# Reviewing edits to a minibinder against a DUF4440 protein

The starting design was an 84-residue helical minibinder, set against a DUF4440 domain-containing protein from Betaproteobacteria.

Target sequence: MSHPVLAFEEKRRIAMEAADQQAFSTLCDPSMIYRHGSGVEDTLETYLEKFEKKLVKYSNVVFSNPRVITSQHGNQQVALIMGNMQADVMRIDQPDKISSHYQSTWISDGADWKLLAVHGAPAAKK

Starting design: HRFFKNFYANIKFLAEREGFSPEIAEKIVRLLEKHEDELEKFFEKAGAKKLLEFIEDLLMEQKDFSEEEVDEIMEIVKEAYLAD

Backbone model:
């Protein structure tokens, strides 16, 4: 069963791979907080500056095994997506790989969903 | 500048995670805050490598830190600046 919010998560994936600041910003609530698997925290503004300054480049981003939980609160809906993320990343000139469990939190008051938070954790062992 | 407030908070978090005392973590942040105007110029104009070199030079100038400690602190700074 496919929840509509997953289409917005796919737009986020594409924006990350493209380092597309405008597309990513359009998907986000202005109050968005991104907690990386390391524990490092970004606001929307500081996250976007990393793309602008070319500090981080993502490639081969894969979101997998999504689970969606929703809740209605008045005229607003909240969706939690729980899943796994893998990606290749270049930090300036240093290649690395990311594997994490994550949750993204999306809100909607109508047709569009806005990202409110991402929280990552390192993937379980093996 | 909001970027630097976030940056300093992440440096403090990471320093404590890596085992530095809260006093040392605060010292690192205060050093960077003292030079924020210079950091901002590098951030806006010179690029990440020059910014990191400047920070490393500031740390080396502090006679309290060994070369090994400067190397450890610079890995923290890079992680806070670059993130996932």
């Amino acid at each position: 069963m496919s929840h509509p919010v997953l289409a917005f998560e796919e737009k986020r994936r594409i924006a990350m791979e493209a380092a597309d600041q405008q597309a990513f910003s359009t998907l986000c609530d202005p109050s968005m907080i991104y907690r990386h698997g390391s524990g490092v925290e970004d606001t929307l503004e500081t996250y976007l500056e990393k793309f602008e300054k070319k500090l981080v480049k993502y490639s081969n981003v894969v979101f997998s095994n999504p689970r969606v939980i929703t809740s209605q609160h008045g005229n607003q809906q909240v969706a939690l997506i729980m899943g796994n993320m893998q990606a290749d990343v270049m930090r300036i000139d240093q290649p690395d790989k990311i594997s994490s469990h994550y949750q993204s939190t999306w809100i909607s008051d109508g047709a569009d969903w806005k990202l409110l938070a991402v929280h990552g954790a390192p993937a379980a062992k093996k | 500048h909001r970027f630097f407030k976030n940056f300093y908070a992440n440096i403090k978090f990471l320093a404590e995670r890596e085992g530095f005392s809260p006093e040392i973590a605060e010292k690192i942040v205060r050093l960077l805050e003292k030079h924020e105007d210079e950091l901002e110029k590098f951030f806006e104009k010179a690029g990440a490598k020059k910014l990191l070199e400047f920070i490393e030079d500031l740390l080396m100038e502090q006679k309290d830190f060994s070369e090994e400690e400067v190397d450890e602190i610079m890995e923290i700074v890079k992680e806070a600046y670059l993130a996932d």

All structures and effects on binding were computed, not measured.

The binder's first helix lay along the target's S38 to E41 stretch and the helix beyond it. From that binder helix, N6 and N10 hydrogen-bonded to the backbone of target E41, and R17 to that of target S38. Binder N10 and L14 rested on target V40, F13 on G39, R2 on E45, N6 on T46 and F3 on E49.

From the binder's second helix, F43 and E44 met target K53. At the binder's C-terminus, Y81 touched target L55, L82 touched R91 and I92, A83 hydrogen-bonded to R91, and D84 reached H36, G37 and R91. Each mutant was compared with the parent, meaning the best design up to that point.

## 1. M60->K

M60->K was predicted to be tolerated, and the parent stayed as it was. In the binder's third helix, neither methionine nor lysine made a lasting contact with the target, so the added charge had no evident partner there.

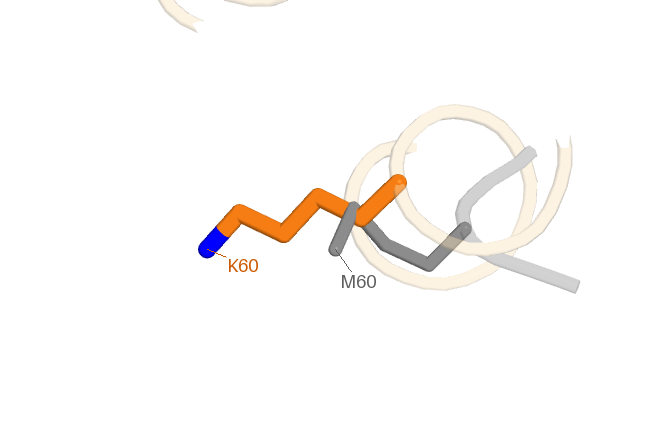
Close-up of M60->K, with the old side chain gray and the new one orange; target residues, blue in these close-ups, are too distant to be drawn here. In every panel, a dashed line is a polar contact in that particular model; a bond that most other predictions lack is treated as absent in the text.

## 2. Y81->W

The edit Y81->W, in the binder's fourth helix, was computed to be neutral and was not kept. Tyrosine had rested against target L55, whereas tryptophan only grazed L55 and K50. Binder E44 also came near the like-charged target E49. Close packing on L55 seemed dispensable, at least with another aromatic ring in place.

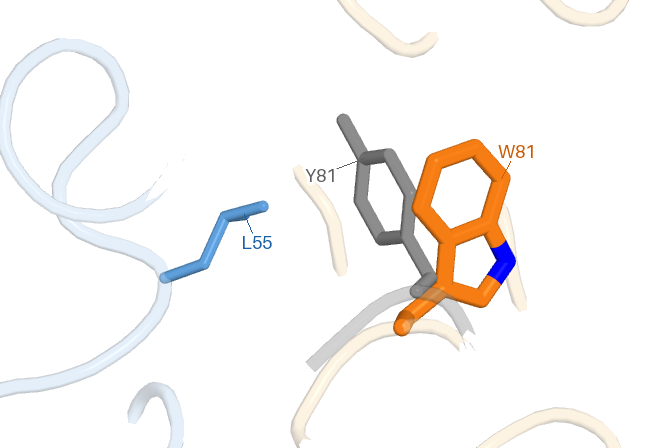
Close-up of Y81->W with target L55.

## 3. F3->K

With F3->K, predicted binding was about unchanged, so the parent stood. Phenylalanine's packing against target E49 gave way to a salt bridge with the same residue. Elsewhere, binder R2 left target E45, and binder D84 traded hydrogen bonds to target H36 and R91 for a salt bridge with R91. These gains and losses may have canceled.

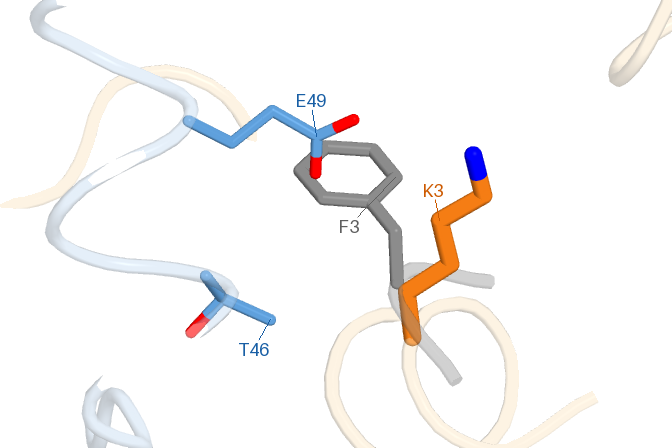
Close-up of F3->K with target T46 and E49.

## 4. Y81->E

Y81->E was predicted to be damaging and was dropped. The parent's tyrosine lay on target L55, but the mutant could not be placed reliably on the target. Since tryptophan had been accepted, the position probably suited a large ring better than a carboxylate, which is costly to shield from water beside a leucine.

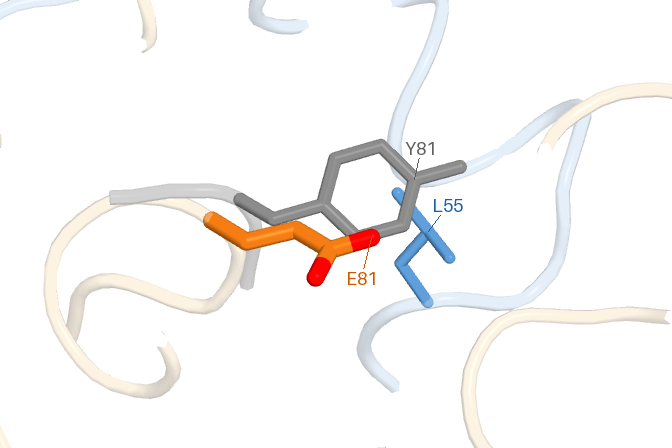
Close-up of Y81->E with target L55.

## 5. L14->Y

In the binder's first helix, L14->Y was computed to be unfavorable, and leucine stayed. It had made a nonpolar contact with target V40, while the mutant had no dependable binding mode. A longer, rigid ring with a polar tip may have fitted poorly against the valine.

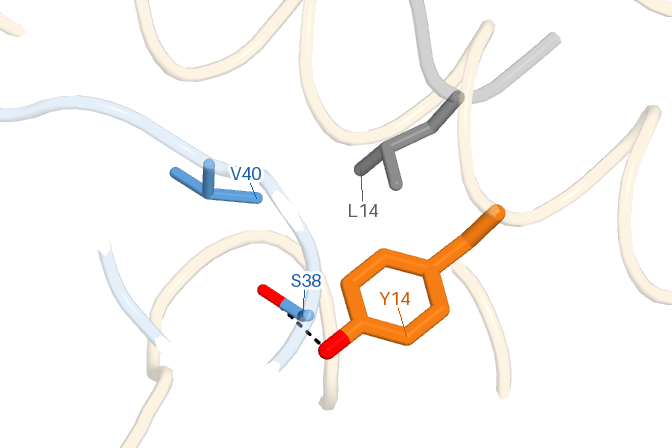
Close-up of L14->Y with target S38 and V40.

## 6. F43->L

The F43->L edit was predicted to be damaging and was set aside. From the binder's second helix, phenylalanine had lain against target K53; with leucine, the arrangement of the complex became uncertain. An aromatic face can cover a lysine's carbon chain and attract its charge, so hydrophobicity alone may not have been enough.

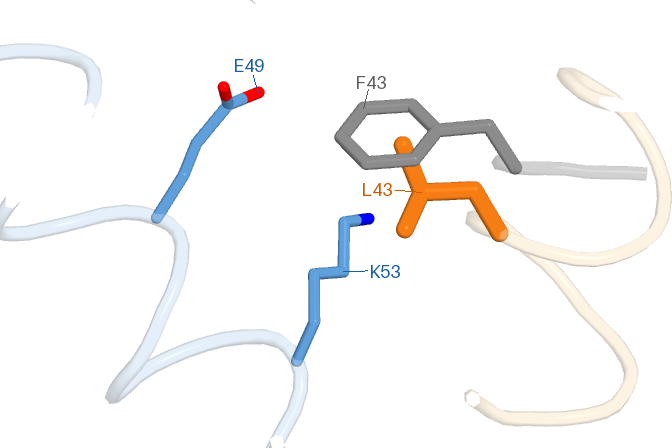
Close-up of F43->L with target E49 and K53.

## 7. H1->E

H1->E was computed to make little difference and was not adopted. The binder's N-terminal histidine had only brushed target E49, and glutamate held no persistent contact. There was apparently little to lose at this end of the chain.

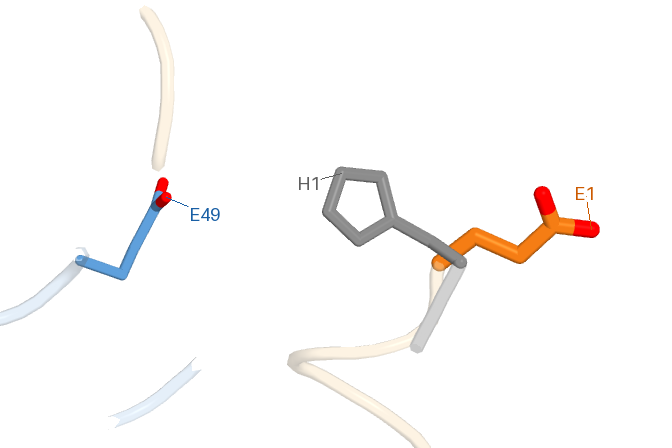
Close-up of H1->E with target E49.

## 8. F43->Y

F43->Y was predicted to be tolerated, leaving the parent in place. Tyrosine preserved the packing on target K53 and added a hydrogen bond to target E49. Binder D84 picked up target I98 but lost its backbone hydrogen bond to R91, and binder R2 came off target E45. Alongside the leucine mutant, this suggested that the ring mattered and the hydroxyl offered no net gain.

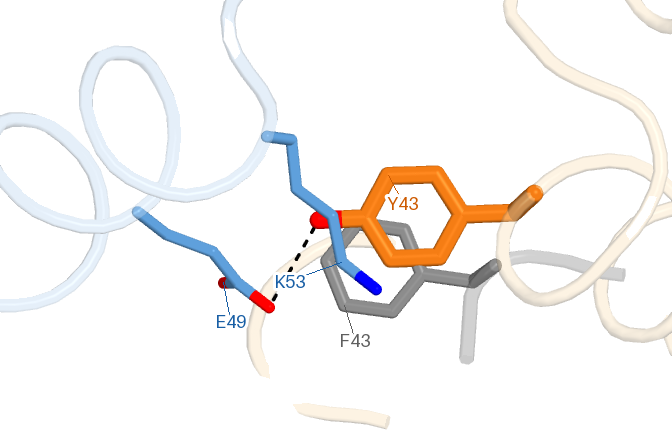
Close-up of F43->Y with target E49 and K53.

## 9. L14->Q

For L14->Q, the computed effect was unfavorable, and the edit was discarded. No trustworthy complex emerged to show what replaced leucine's contact with target V40. Glutamine is close to leucine in size but polar. With the tyrosine result, this pointed to a need for a compact, nonpolar side chain.

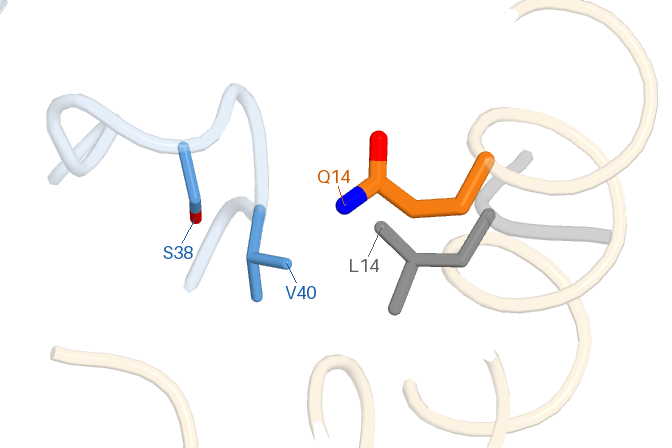
Close-up of L14->Q with target S38 and V40.

## 10. D84->P

D84->P was predicted to be strongly advantageous, and the mutant became the parent. The binder's terminal aspartate had touched target H36 and hydrogen-bonded to H36, R91 and the G37 backbone. Proline instead settled on target V89 and I98, with its backbone hydrogen-bonded to target Y58. Binder E79 also gained a salt bridge with target R91.

The likely benefit was a rigid, nonpolar ring seated on hydrophobic strand residues, while a different acidic group took up the arginine.

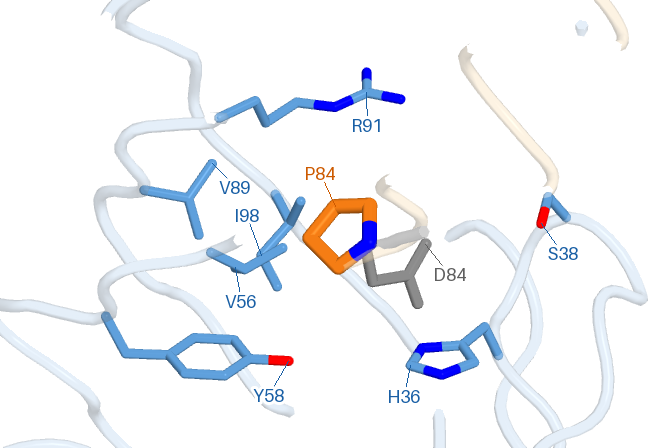
Close-up of D84->P with target H36, Y58, V89, R91 and I98 among the residues drawn.

## 11. A48->S

A48->S, in the loop before the binder's third helix, was computed to be favorable and was carried forward. Serine touched target I92 just as alanine had, and binder K49 now lay against I92 too. Serine often caps the start of a helix and might have steadied its neighbor, although the contacts did not establish this.

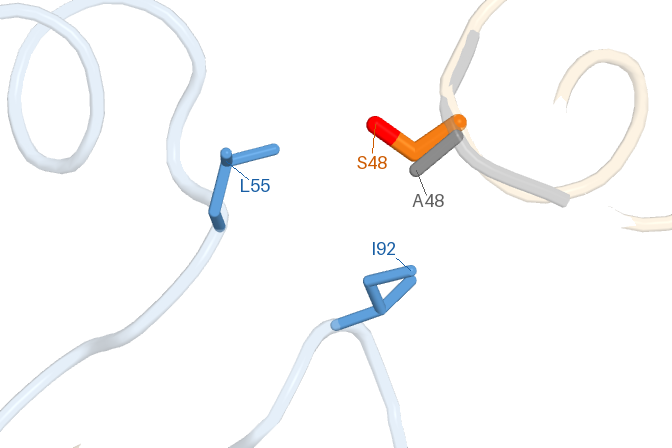
Close-up of A48->S with target L55 and I92.

## 12. A80->F

The edit A80->F was predicted to be severely damaging and was rejected. Alanine, in the binder's fourth helix, had sat just within reach of target V40 and K50, and the mutant gave no credible placement. Those light contacts probably marked a tight space with no room for a phenyl ring.

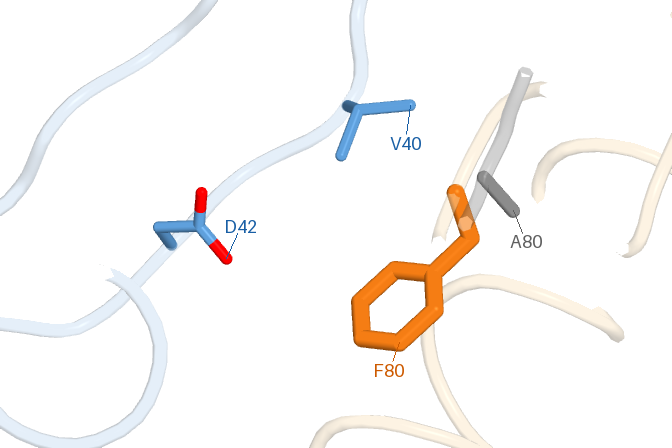
Close-up of A80->F with target V40 and D42.

## 13. A46->M

A46->M was predicted to be tolerated but was not retained. Neither residue engaged the target consistently from this binder loop, so the longer side chain apparently found nothing to hold.

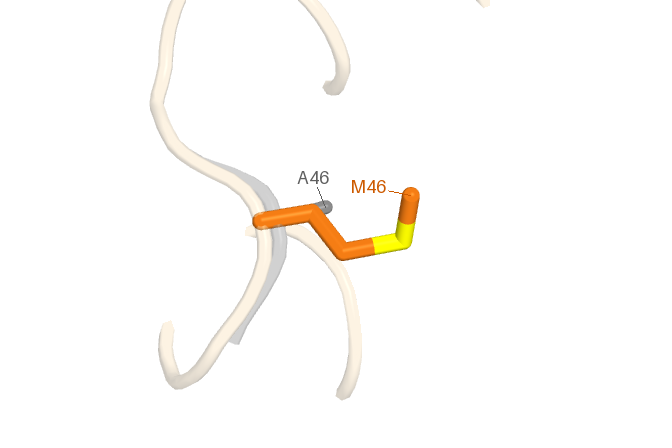
Close-up of A46->M, with no target residue near enough to be drawn.

## 14. R2->K

R2->K was computed to be favorable and gave the next parent. Arginine had lain against target E45 and formed a salt bridge with it, whereas lysine only skimmed E45 and T46. Farther away, binder A46 came to rest on target K53, binder G47 formed a backbone-to-backbone hydrogen bond with K53, and binder S48 left target I92.

The weaker local contact did not explain the gain. A small shift of the binder that seated this loop on K53 was one possible reason.

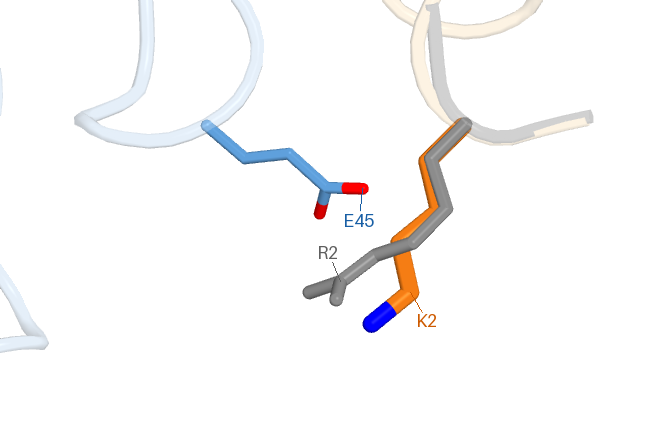
Close-up of R2->K with target E45.

## 15. F13->L

F13->L was computed to be neutral, and the parent was unchanged. In the binder's first helix, phenylalanine had covered target G39, which leucine hardly reached. Glycine offers only backbone to pack against, and covering it closely seemed to contribute little.

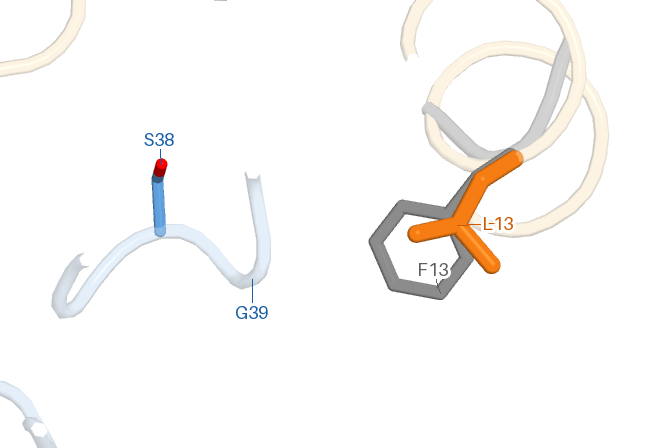
Close-up of F13->L with target S38 and G39.

## 16. E44->R

Although it reversed a charge, E44->R was predicted to be tolerated; it was not taken forward. Binder E44 had formed a salt bridge with target K53, and arginine kept only a glancing contact. The pair may have been worth little because water competes for exposed charges and long side chains can turn away.

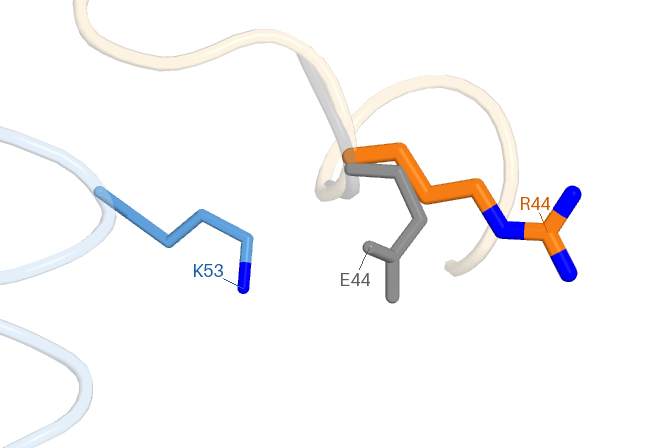
Close-up of E44->R with target K53.

## 17. K49->Q

K49->Q, in the binder's third helix, was computed to be unfavorable, so lysine stayed. It had lain along target I92 and D93 and formed a salt bridge with D93, while glutamine merely brushed I92. Binder S48 regained I92, but binder A46 and G47 lost their hold on target K53. Lysine's long carbon chain and charged tip plausibly suited the adjacent nonpolar and acidic residues and helped position the preceding loop.

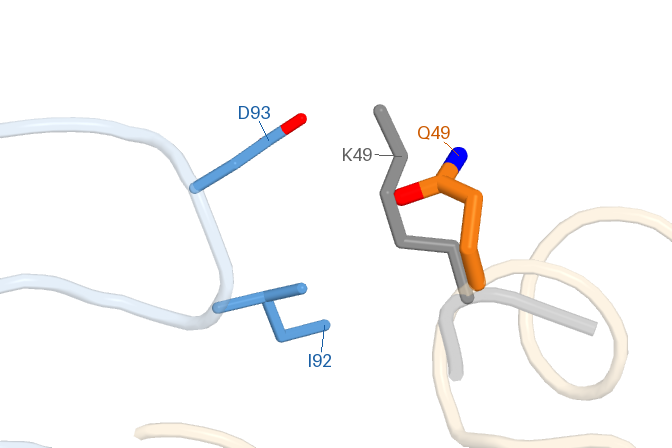
Close-up of K49->Q with target I92 and D93.

## 18. N10->K

For N10->K, the predicted effect was strongly damaging, and the parent was kept. Lysine still touched target V40 but lost asparagine's hydrogen bond to the target E41 backbone. It formed a salt bridge with target D42, at the price of approaching the positively charged target K50.

Binder N6 also lost its hydrogen bonds to target D42 and T46, and binder F3 left target T46 and gained L55. Binder E44 neared the like-charged target E49, and binder S48 touched target I92 again. The new salt bridge apparently could not make up for a disrupted hydrogen-bond network along the first helix.

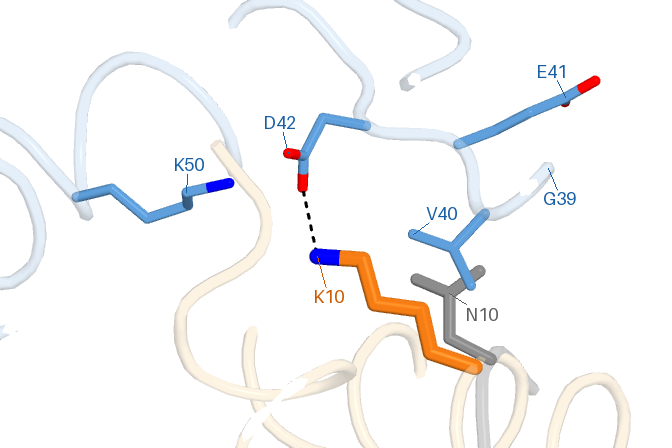
Close-up of N10->K with target G39, V40, E41, D42 and K50.

## 19. F13->M

F13->M was predicted to be tolerated and did not replace the parent. Methionine lay over target G39 as phenylalanine had. Together with the leucine mutant, this suggested that the position did not need an aromatic ring.

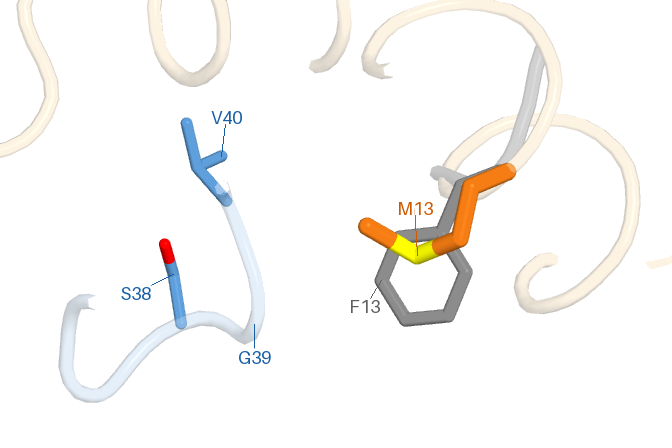
Close-up of F13->M with target S38, G39 and V40.

## The resulting design and what the target favored

The best design carried D84->P, A48->S and R2->K. It was predicted to be far better than the start, with a confidently modelled interface.

Final design: HKFFKNFYANIKFLAEREGFSPEIAEKIVRLLEKHEDELEKFFEKAGSKKLLEFIEDLLMEQKDFSEEEVDEIMEIVKEAYLAP

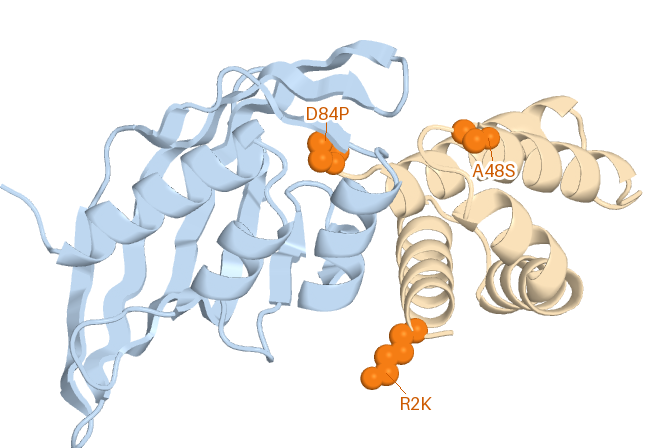
The whole final complex, with the target pale blue, the binder pale orange and the side chains that differ from the start as orange spheres.

Along the target's V40 to D42 strand, the predictions favored asparagine at binder position 10 to hydrogen-bond with the backbone, and leucine at 14 against V40. Binder N6 and R17 also bonded to the target backbone but were never varied. Target K53 was best served by an aromatic ring at binder 43, and target I92 and D93 by lysine at binder 49.

At the binder's C-terminus, the predictions favored a small residue at 80, an aromatic one at 81 near target L55, and proline at 84 on target V89 and I98, the largest single gain. Serine at binder 48 and lysine at 2 also helped, for less certain reasons. Binder positions 1, 3, 13, 44, 46 and 60 accepted the edits tried without improving.

The predictions argued against bulk at binder 80, lysine at 10, a polar or larger residue at 14, an acid at 81, and losing the ring at 43 or the lysine at 49. Salt bridges alone were a poor guide, and nonpolar fit and backbone hydrogen bonds generally appeared to matter more.